# Designing a nanobody against an archaeal nuclease-domain protein

The target is the Phage-Barnase-EndoU-ColicinE5/D-RelE like nuclease 2 domain-containing protein from the TACK group.

Target sequence: MPFVFETAAYDGKIIRLTETQWLHVVFFHPELEGEQKKMKEVLENPEIVVRGATEDTKICYKFYPSTPVASKYLAVVVKVLDREGFIVTSYFTEGVRRGEVLWRKTAS

Starting nanobody, numbered sequentially along its chain: QVQLVESGGGLVQAGGSLRLSCAASGSLSSVYGLGWYRQAPGKQRELVAAINRGGSLMYADSVKGRFTLSRDNAKNTVYLQMNSLKPEDTAVYYCNVIDIEEYWGQGTQVTVSS

In silico complex, binder last:
């Protein structure tokens, strides 16, 4: 299965972005074209992680002061399996989804 | 939040046509995109046709040239026109907002007899 990238996320789990899912992301969120490094960065060093729409999904967020669409959070939605995870989608957004917080970066 | 209801399925002979409807309770202009999905018995759910916020269309190769997706914002409705239907198009068809996976309804059954 061809992957655009894979990385060890903030929690040590290996997360992958497939070519099929990358095409989905850019079709629906064209401003993400060329932003794969930011998606990887969000998985590795999120600011907050919340439960997604299902028990097996979570959303990693990181704020970026400069994006193609102004200052925004980048959301990366991940489906988590027993041994691995896969990116479902990603998009720039003004806010973090309300819900169960799974992890938060410690303020220093 | 947009909520969607599918209708228009039924039994049709091979070569026939059906038009599926996806009625929304909210504004369709407020979402990233809409997709029609299908799931046949024993198979994974697959995306069949999609329209993004800018109006660009995507079709699965298996339906390209036979299915047409359209959007009527005045009626808050998305349509899937299915022509030249084949028995392999038999499935439950779902309409959903792209990037929201938890709101799968019961769908609408399409059965194509040979």
């Amino acid at each position: 299965m061809p992957f655009v990238f894979e990385t060890a996320a903030y929690d040590g789990k290996i997360i992958r972005l497939t070519e099929t899912q990358w095409l989905h992301v850019v079709f629906f969120h064209p401003e993400l074209e060329g932003e794969q490094k930011k998606m990887k960065e969000v998985l590795e060093n999120p600011e907050i992680v919340v439960r997604g729409a299902t028990e097996d999904t979570k959303i990693c967020y990181k704020f970026y002061p400069s994006t193609p669409v102004a200052s925004k959070y980048l959301a990366v939605v991940v489906k988590v399996l027993d041994r691995e995870g896969f990116i479902v989608t990603s998009y720039f957004t003004e806010g973090v989804r309300r819900g169960e917080v799974l992890w938060r970066k410690t303020a220093s | 939040q947009v909520q969607l209801v599918e209708s228009g399925g039924g039994l049709v002979q091979a070569g026939g046509s059906l038009r599926l409807s996806c009625a929304a309770s909210g504004s369709l202009s407020s979402v990233y995109g809409l997709g029609w999905y299908r799931q046949a018995p024993g198979k994974q759910r697959e995306l069949v046709a999609a329209i993004n916020r800018g109006g660009s269309l995507m079709y699965a190769d298996s339906v390209k040239g036979r299915f047409t997706l359209s959007r009527d914002n005045a009626k808050n409705t998305v349509y899937l026109q299915m022509n030249s239907l084949k028995p392999e198009d038999t499935a439950v068809y779902y309409c959903n907002v792209i990037d929201i996976e938890e709101y799968w309804g019961q769908g609408t059954q399409v059965t194509v007899s040979s």

All structures and effects on binding here are computed predictions of the interface, not measurements.

## Around target F27 and F28

What happens if the binder changes M to F at position 58, a CDR2 residue resting on target F27, and I to G at position 100, a CDR3 residue with no stable contact? The modelled interface improves, and this design becomes the parent sequence. Binder F58 still meets target F27, while G100 makes no lasting contact. Ring-against-ring packing or a more flexible CDR3 could be responsible.

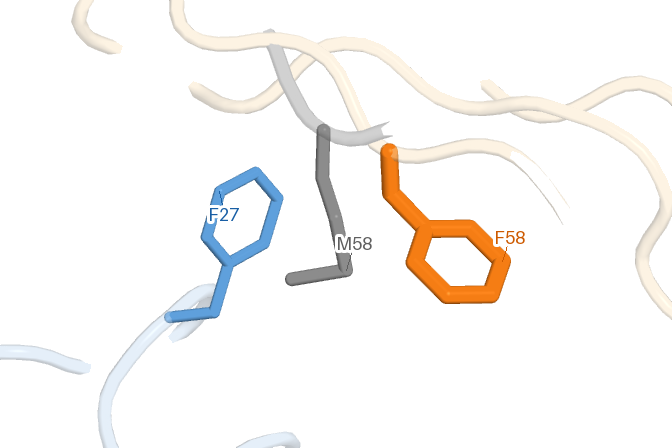
M to F at position 58 beside target F27, with the old side chain gray, the new one orange and the target blue. Dashes in these pictures mark polar contacts in a single prediction; the text follows the consensus of the predictions, so the two can differ.

How about S to P at position 56, which lies against target F27, with L to F at position 57, which only grazes it? Predicted binding is far worse, so the parent sequence stays. The model cannot place this binder reliably; proline may distort CDR2, or the added ring may crowd it.

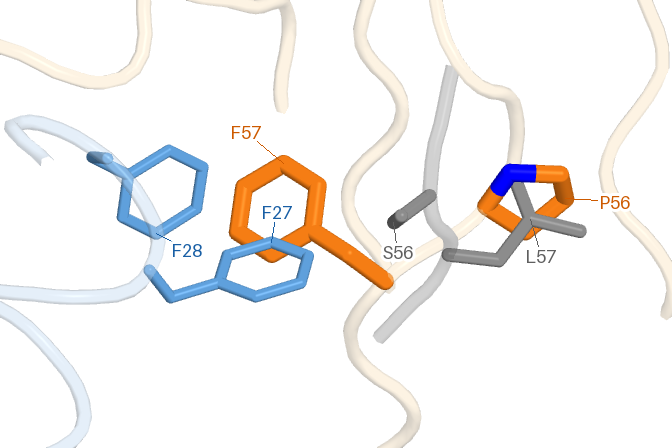
S to P at position 56 and L to F at position 57, overlaid on the earlier pose near target F27 and F28.

What follows from G to M at position 33, a CDR1 residue brushing target F28, and E to I at position 102, a CDR3 residue against target A53? By the model, this design is much less likely to bind, and it is dropped. No convincing pose emerges. Methionine may need room that glycine did not, though either replacement could be responsible.

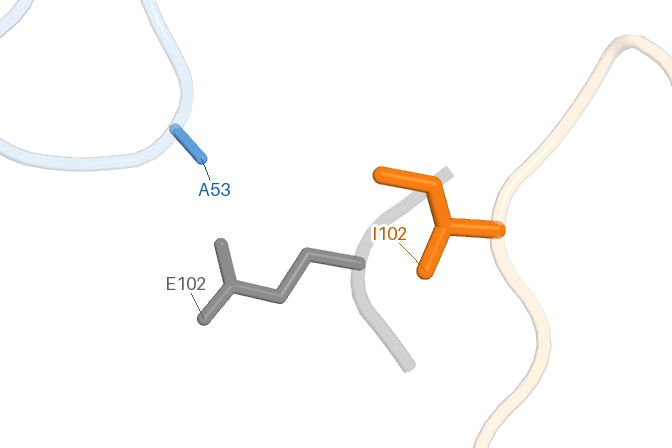
E to I at position 102, overlaid on the earlier pose near target A53.

Binder N52 hydrogen-bonds to the backbone of target F27 and lies against F27 and F28. What if N to L at position 52 accompanies S to L at position 56 and L to T at position 57, both beside target F27? The modelled interface deteriorates sharply, and the parent sequence remains. The pose is uncertain, perhaps partly because leucine's side chain cannot make that hydrogen bond.

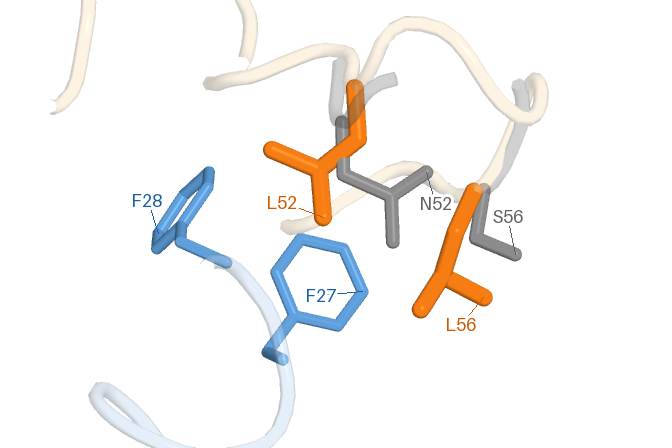
N to L at position 52 and S to L at position 56, overlaid on the earlier pose near target F27 and F28.

And N to F at position 52, the hydrogen-bonding residue, with L to F at position 57, on the fringe of target F27? This design is predicted to bind far worse and is set aside. It also lacks a dependable pose, suggesting that extra rings here do not make up for the polar contact.

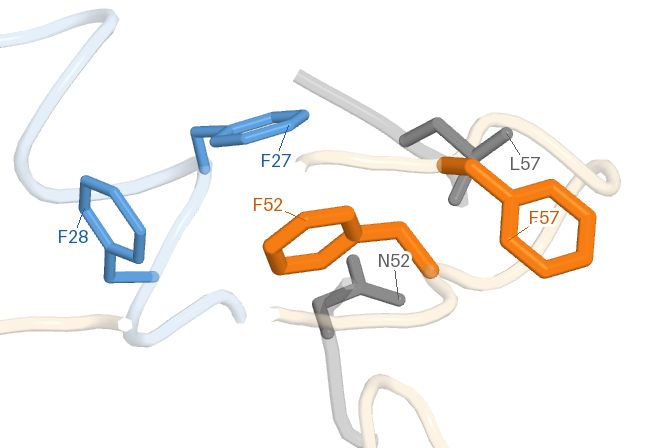
N to F at position 52 and L to F at position 57, near target F27 and F28.

## Where CDR2 and CDR3 meet the target

What comes of F to L at position 58, against target F27, and E to F at position 102, against target A53? The model finds binding more likely, making this the parent sequence. The pose shifts: binder L58 stays on target F27, and F102 reaches target V88 and T89, a strand surface that plausibly suits a hydrophobic ring. Binder E101 gains a hydrogen bond to the backbone of target A53, while binder D99 loses its bonds to target H24 and H29.

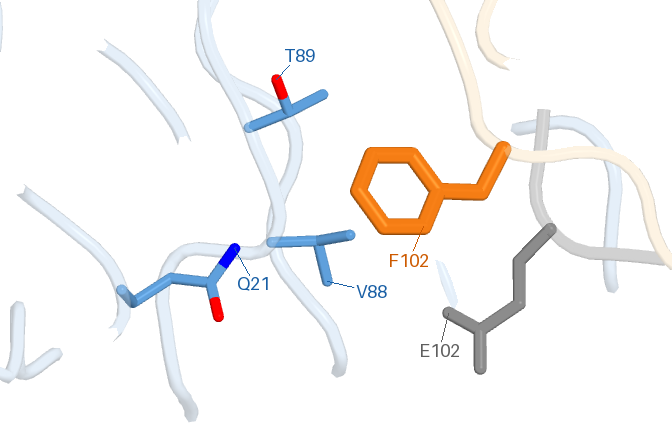
E to F at position 102 near target Q21, V88 and T89, with the old binder overlaid on the new pose.

Binder L34 has no stable contact, L58 rests on target F27, and I98 on target F28. What do L to V at position 34, L to F at position 58 and I to D at position 98 do together? The modelled interface improves greatly, and all three enter the parent sequence. Binder D98 hydrogen-bonds to target H24, H29 and T89, the partners D99 had at the start. F58 spans target L23 and F27, V34 skims target F28, and framework residue Y37 gains hydrogen bonds to target Q21 and H24. A carboxylate among hydrogen-bond donors is an appealing explanation, but its share cannot be separated.

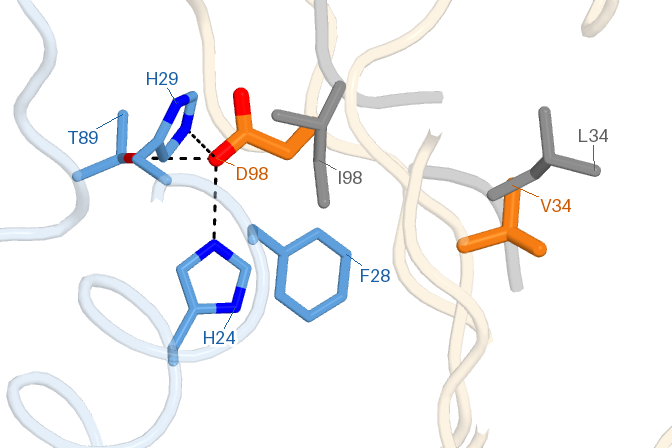
I to D at position 98 and L to V at position 34, with target H24, F28, H29 and T89.

## CDR1 and target H29

How does the binder respond to Y to I at position 32, which sits on target H29, and F to Y at position 58, which covers target L23 and F27? It is predicted to bind much worse, so neither is kept. Binder Y58 retains its partners, but I32 loses steady contact, suggesting that target H29 benefits from a neighboring ring. The added hydroxyl at 58 may also cost something.

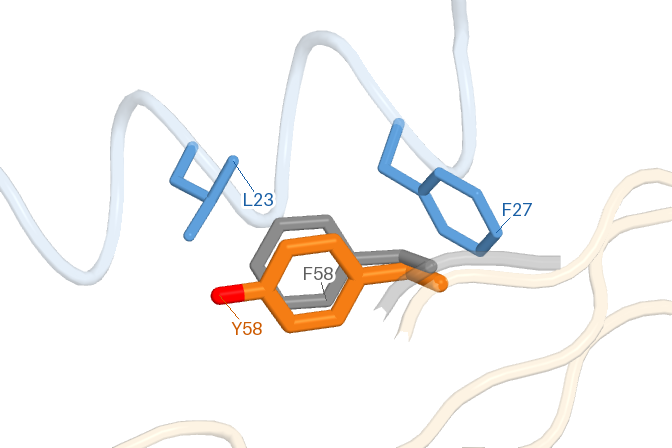
F to Y at position 58 beside target L23 and F27.

Binder Y32 meets target H29, V34 grazes target F28, and F102 now lies against target Q21, H24 and V88. What about Y to W at position 32, V to M at position 34 and F to H at position 102? Binding becomes far less likely by the model, and the parent sequence stands. Without a trustworthy pose, contacts cannot distinguish crowding in CDR1 from lost hydrophobic packing in CDR3.

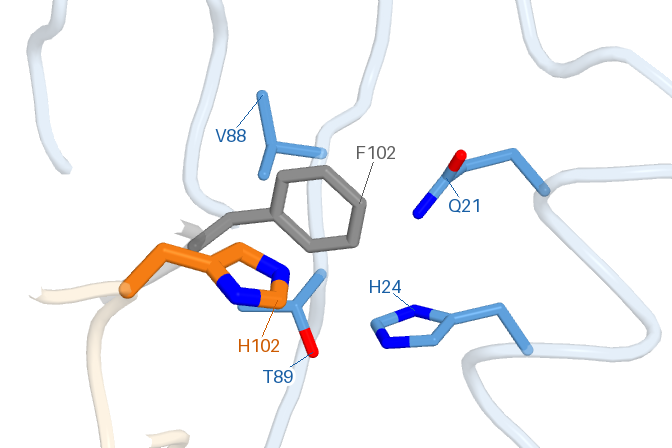
F to H at position 102, with target Q21, H24, V88 and T89.

What about V to P at position 34, near target F28, with F to E at position 102, on target Q21, H24 and V88? Predicted binding falls steeply, and the design is discarded. The model settles on no pose. Proline could disturb the binder's fold, and glutamate would put a charge by hydrophobic target V88.

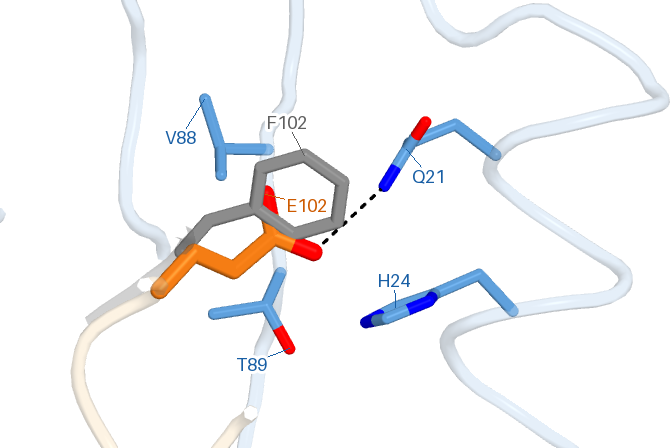
F to E at position 102, with target Q21, H24, V88 and T89.

## The flanks of the interface

The backbone of binder G100 now hydrogen-bonds to target Y91, and binder Y103 rests on target A53. What results from G to A at position 100 and Y to L at position 103? The modelled interface deteriorates badly, leaving the parent sequence in place. L103 keeps its partner, but A100 only skims target A53, I59, Y91 and R97. The pose shifts and binder Y37 loses its hydrogen bonds, so even a methyl group may be awkward in this loop.

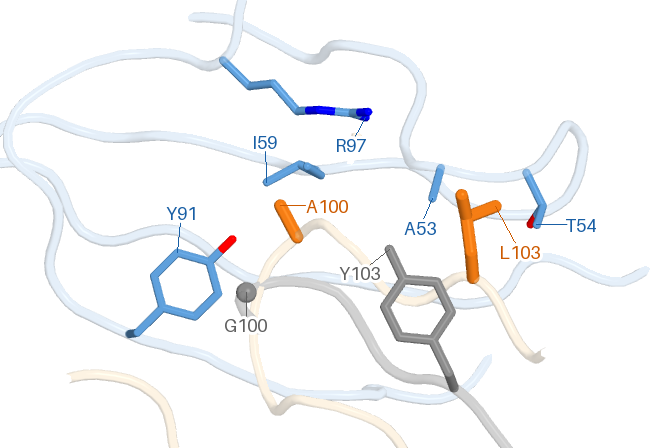
G to A at position 100 and Y to L at position 103, with target A53, T54, I59, Y91 and R97.

What is the effect of L to F at position 57, at the edge of target F27, and F to M at position 58, across target L23 and F27? Predicted binding is much worse, and both are rejected. Binder F57 still hardly reaches the target, and M58 loses target L23. Framework residues Y37 and R45 let go of target T20, perhaps because the ring at 58 helped seat that helix.

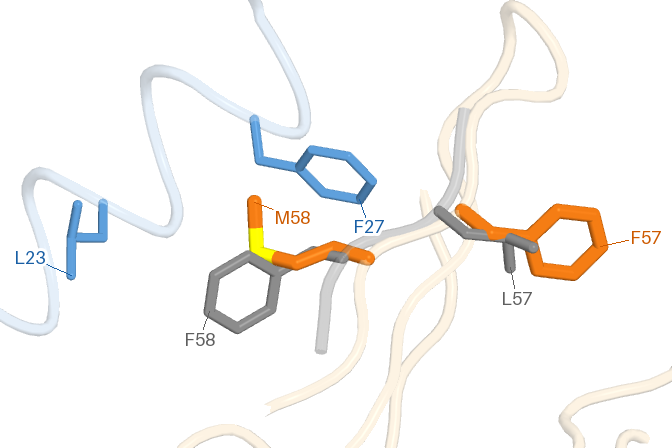
F to M at position 58 and L to F at position 57, beside target L23 and F27.

## Around target H24

What if S to T at position 56, against target F27, joins D to F at position 98, hydrogen-bonded to target H24, H29 and T89? The model rates binding far less likely, so the parent sequence holds. No reliable pose is found, plausibly because a bulky, nonpolar ring cannot satisfy those polar partners.

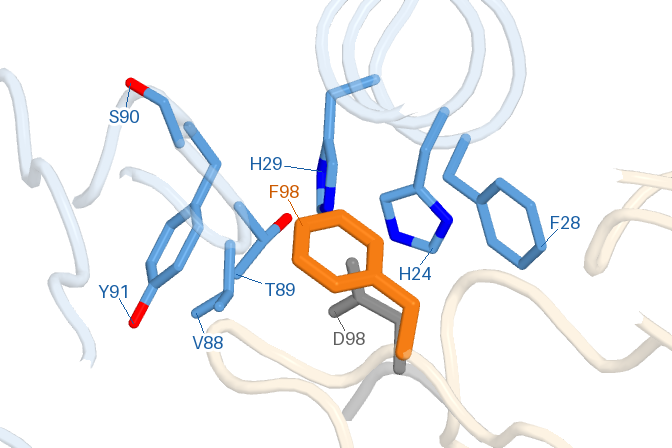
D to F at position 98, overlaid on the earlier pose with target H24, F28, H29, V88, T89, S90 and Y91.

How do S to D at position 56, on target F27, and F to Y at position 102, on target Q21, H24 and V88, fare? The modelled interface deteriorates greatly, and neither carries forward. Both keep their partners, and binder Y102 adds a hydrogen bond to target Q21. Binder Y37 loses its own bond to that residue, hinting at competition.

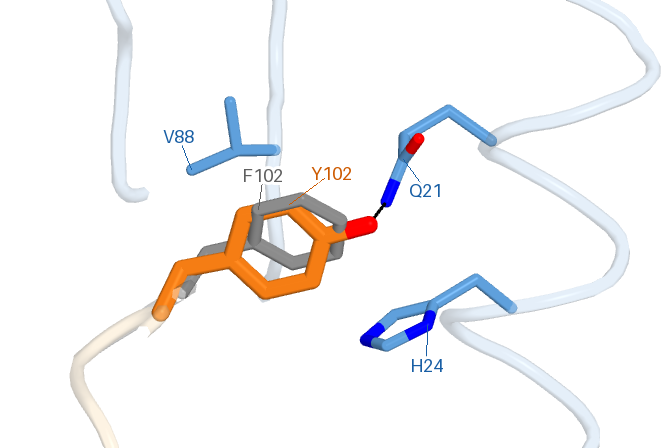
F to Y at position 102, with target Q21, H24 and V88.

What if F to Y at position 102, at that same patch, comes instead with N to T at position 52, which bonds to the backbone of target F27? This design is predicted to bind far worse and is not retained. Binder Y102 again bonds to target Q21, this time without displacing Y37, so competition cannot be the whole story. Binder T52 loses the backbone hydrogen bond, a likely cost.

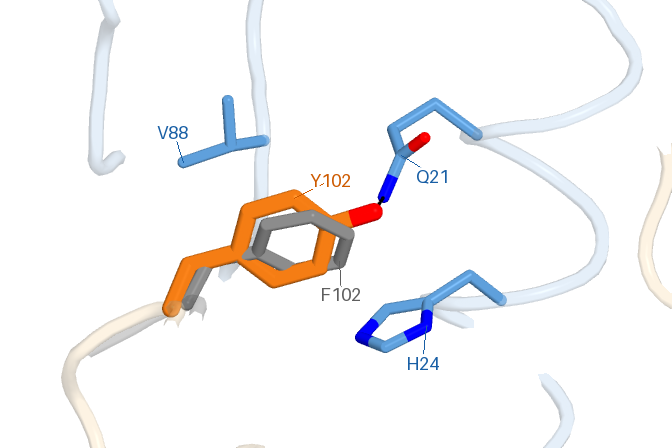
F to Y at position 102 beside target Q21, H24 and V88.

What happens with F to M at position 58, over target L23 and F27, and F to N at position 102, over target Q21, H24 and V88? Binding is less likely by the model, and the parent sequence is unchanged. Binder N102 hydrogen-bonds to target H24 and the backbone of V88, but leaves Q21, while M58 loses target L23. The new bonds apparently do not repay the lost packing.

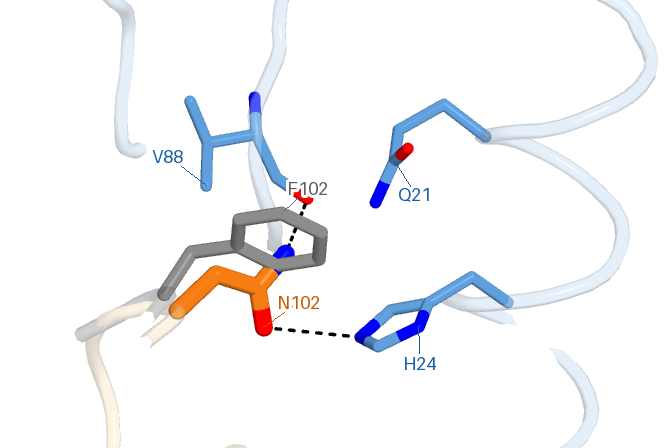
F to N at position 102, with target Q21, H24 and V88.

Binder S56 touches target F27, D98 bonds to target H24, H29 and T89, and Y103 meets target A53. What follows from S to N at position 56, D to E at position 98 and Y to F at position 103? Predicted binding is far worse, and the design is dropped. Binder N56 and F103 make only glancing contact. E98 keeps target H29 and T89 but loses H24 and F28, suggesting that length matters as well as charge.

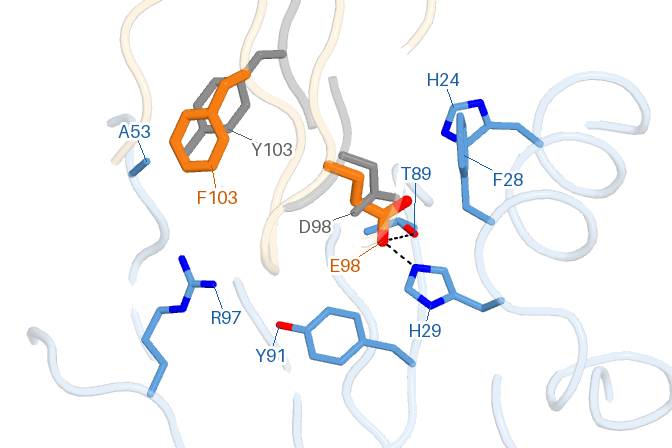
D to E at position 98 and Y to F at position 103, with target H24, F28, H29, A53, T89, Y91 and R97.

## What this target wants

The best design has a confidently modelled interface and is predicted to bind far better than the start. It carries L to V at position 34, M to F at position 58, I to D at position 98, I to G at position 100 and E to F at position 102.

Its sequence: QVQLVESGGGLVQAGGSLRLSCAASGSLSSVYGVGWYRQAPGKQRELVAAINRGGSLFYADSVKGRFTLSRDNAKNTVYLQMNSLKPEDTAVYYCNVDDGEFYWGQGTQVTVSS

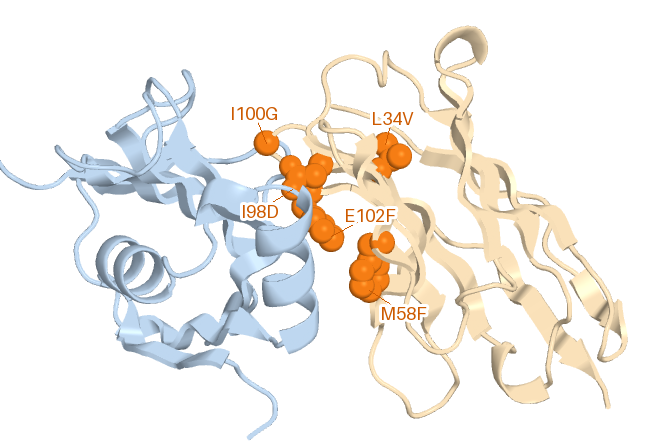
The final complex, with the target pale blue, the binder pale orange and side chains that differ from the start as orange spheres.

The predictions favor a short carboxylate at binder position 98, among target H24, H29 and T89. Around it they favor phenylalanine at 58, over target L23 and F27, and at 102, over target Q21, H24 and V88. They also favor keeping binder Y32 against target H29, N52 bonded to the backbone of target F27, a small serine at 56 and glycine at 100. Binder Y37 and R45 hold the target's helix at T20 to H24, and binder E101 forms a salt bridge with target R97.

Because replacements came in groups, individual preferences remain inferences. Still, the predictions argue against adding bulk at binder positions 52, 56 and 57, introducing proline at 34 or 56, lengthening D98, or trading the packing of F102 for extra hydrogen bonds.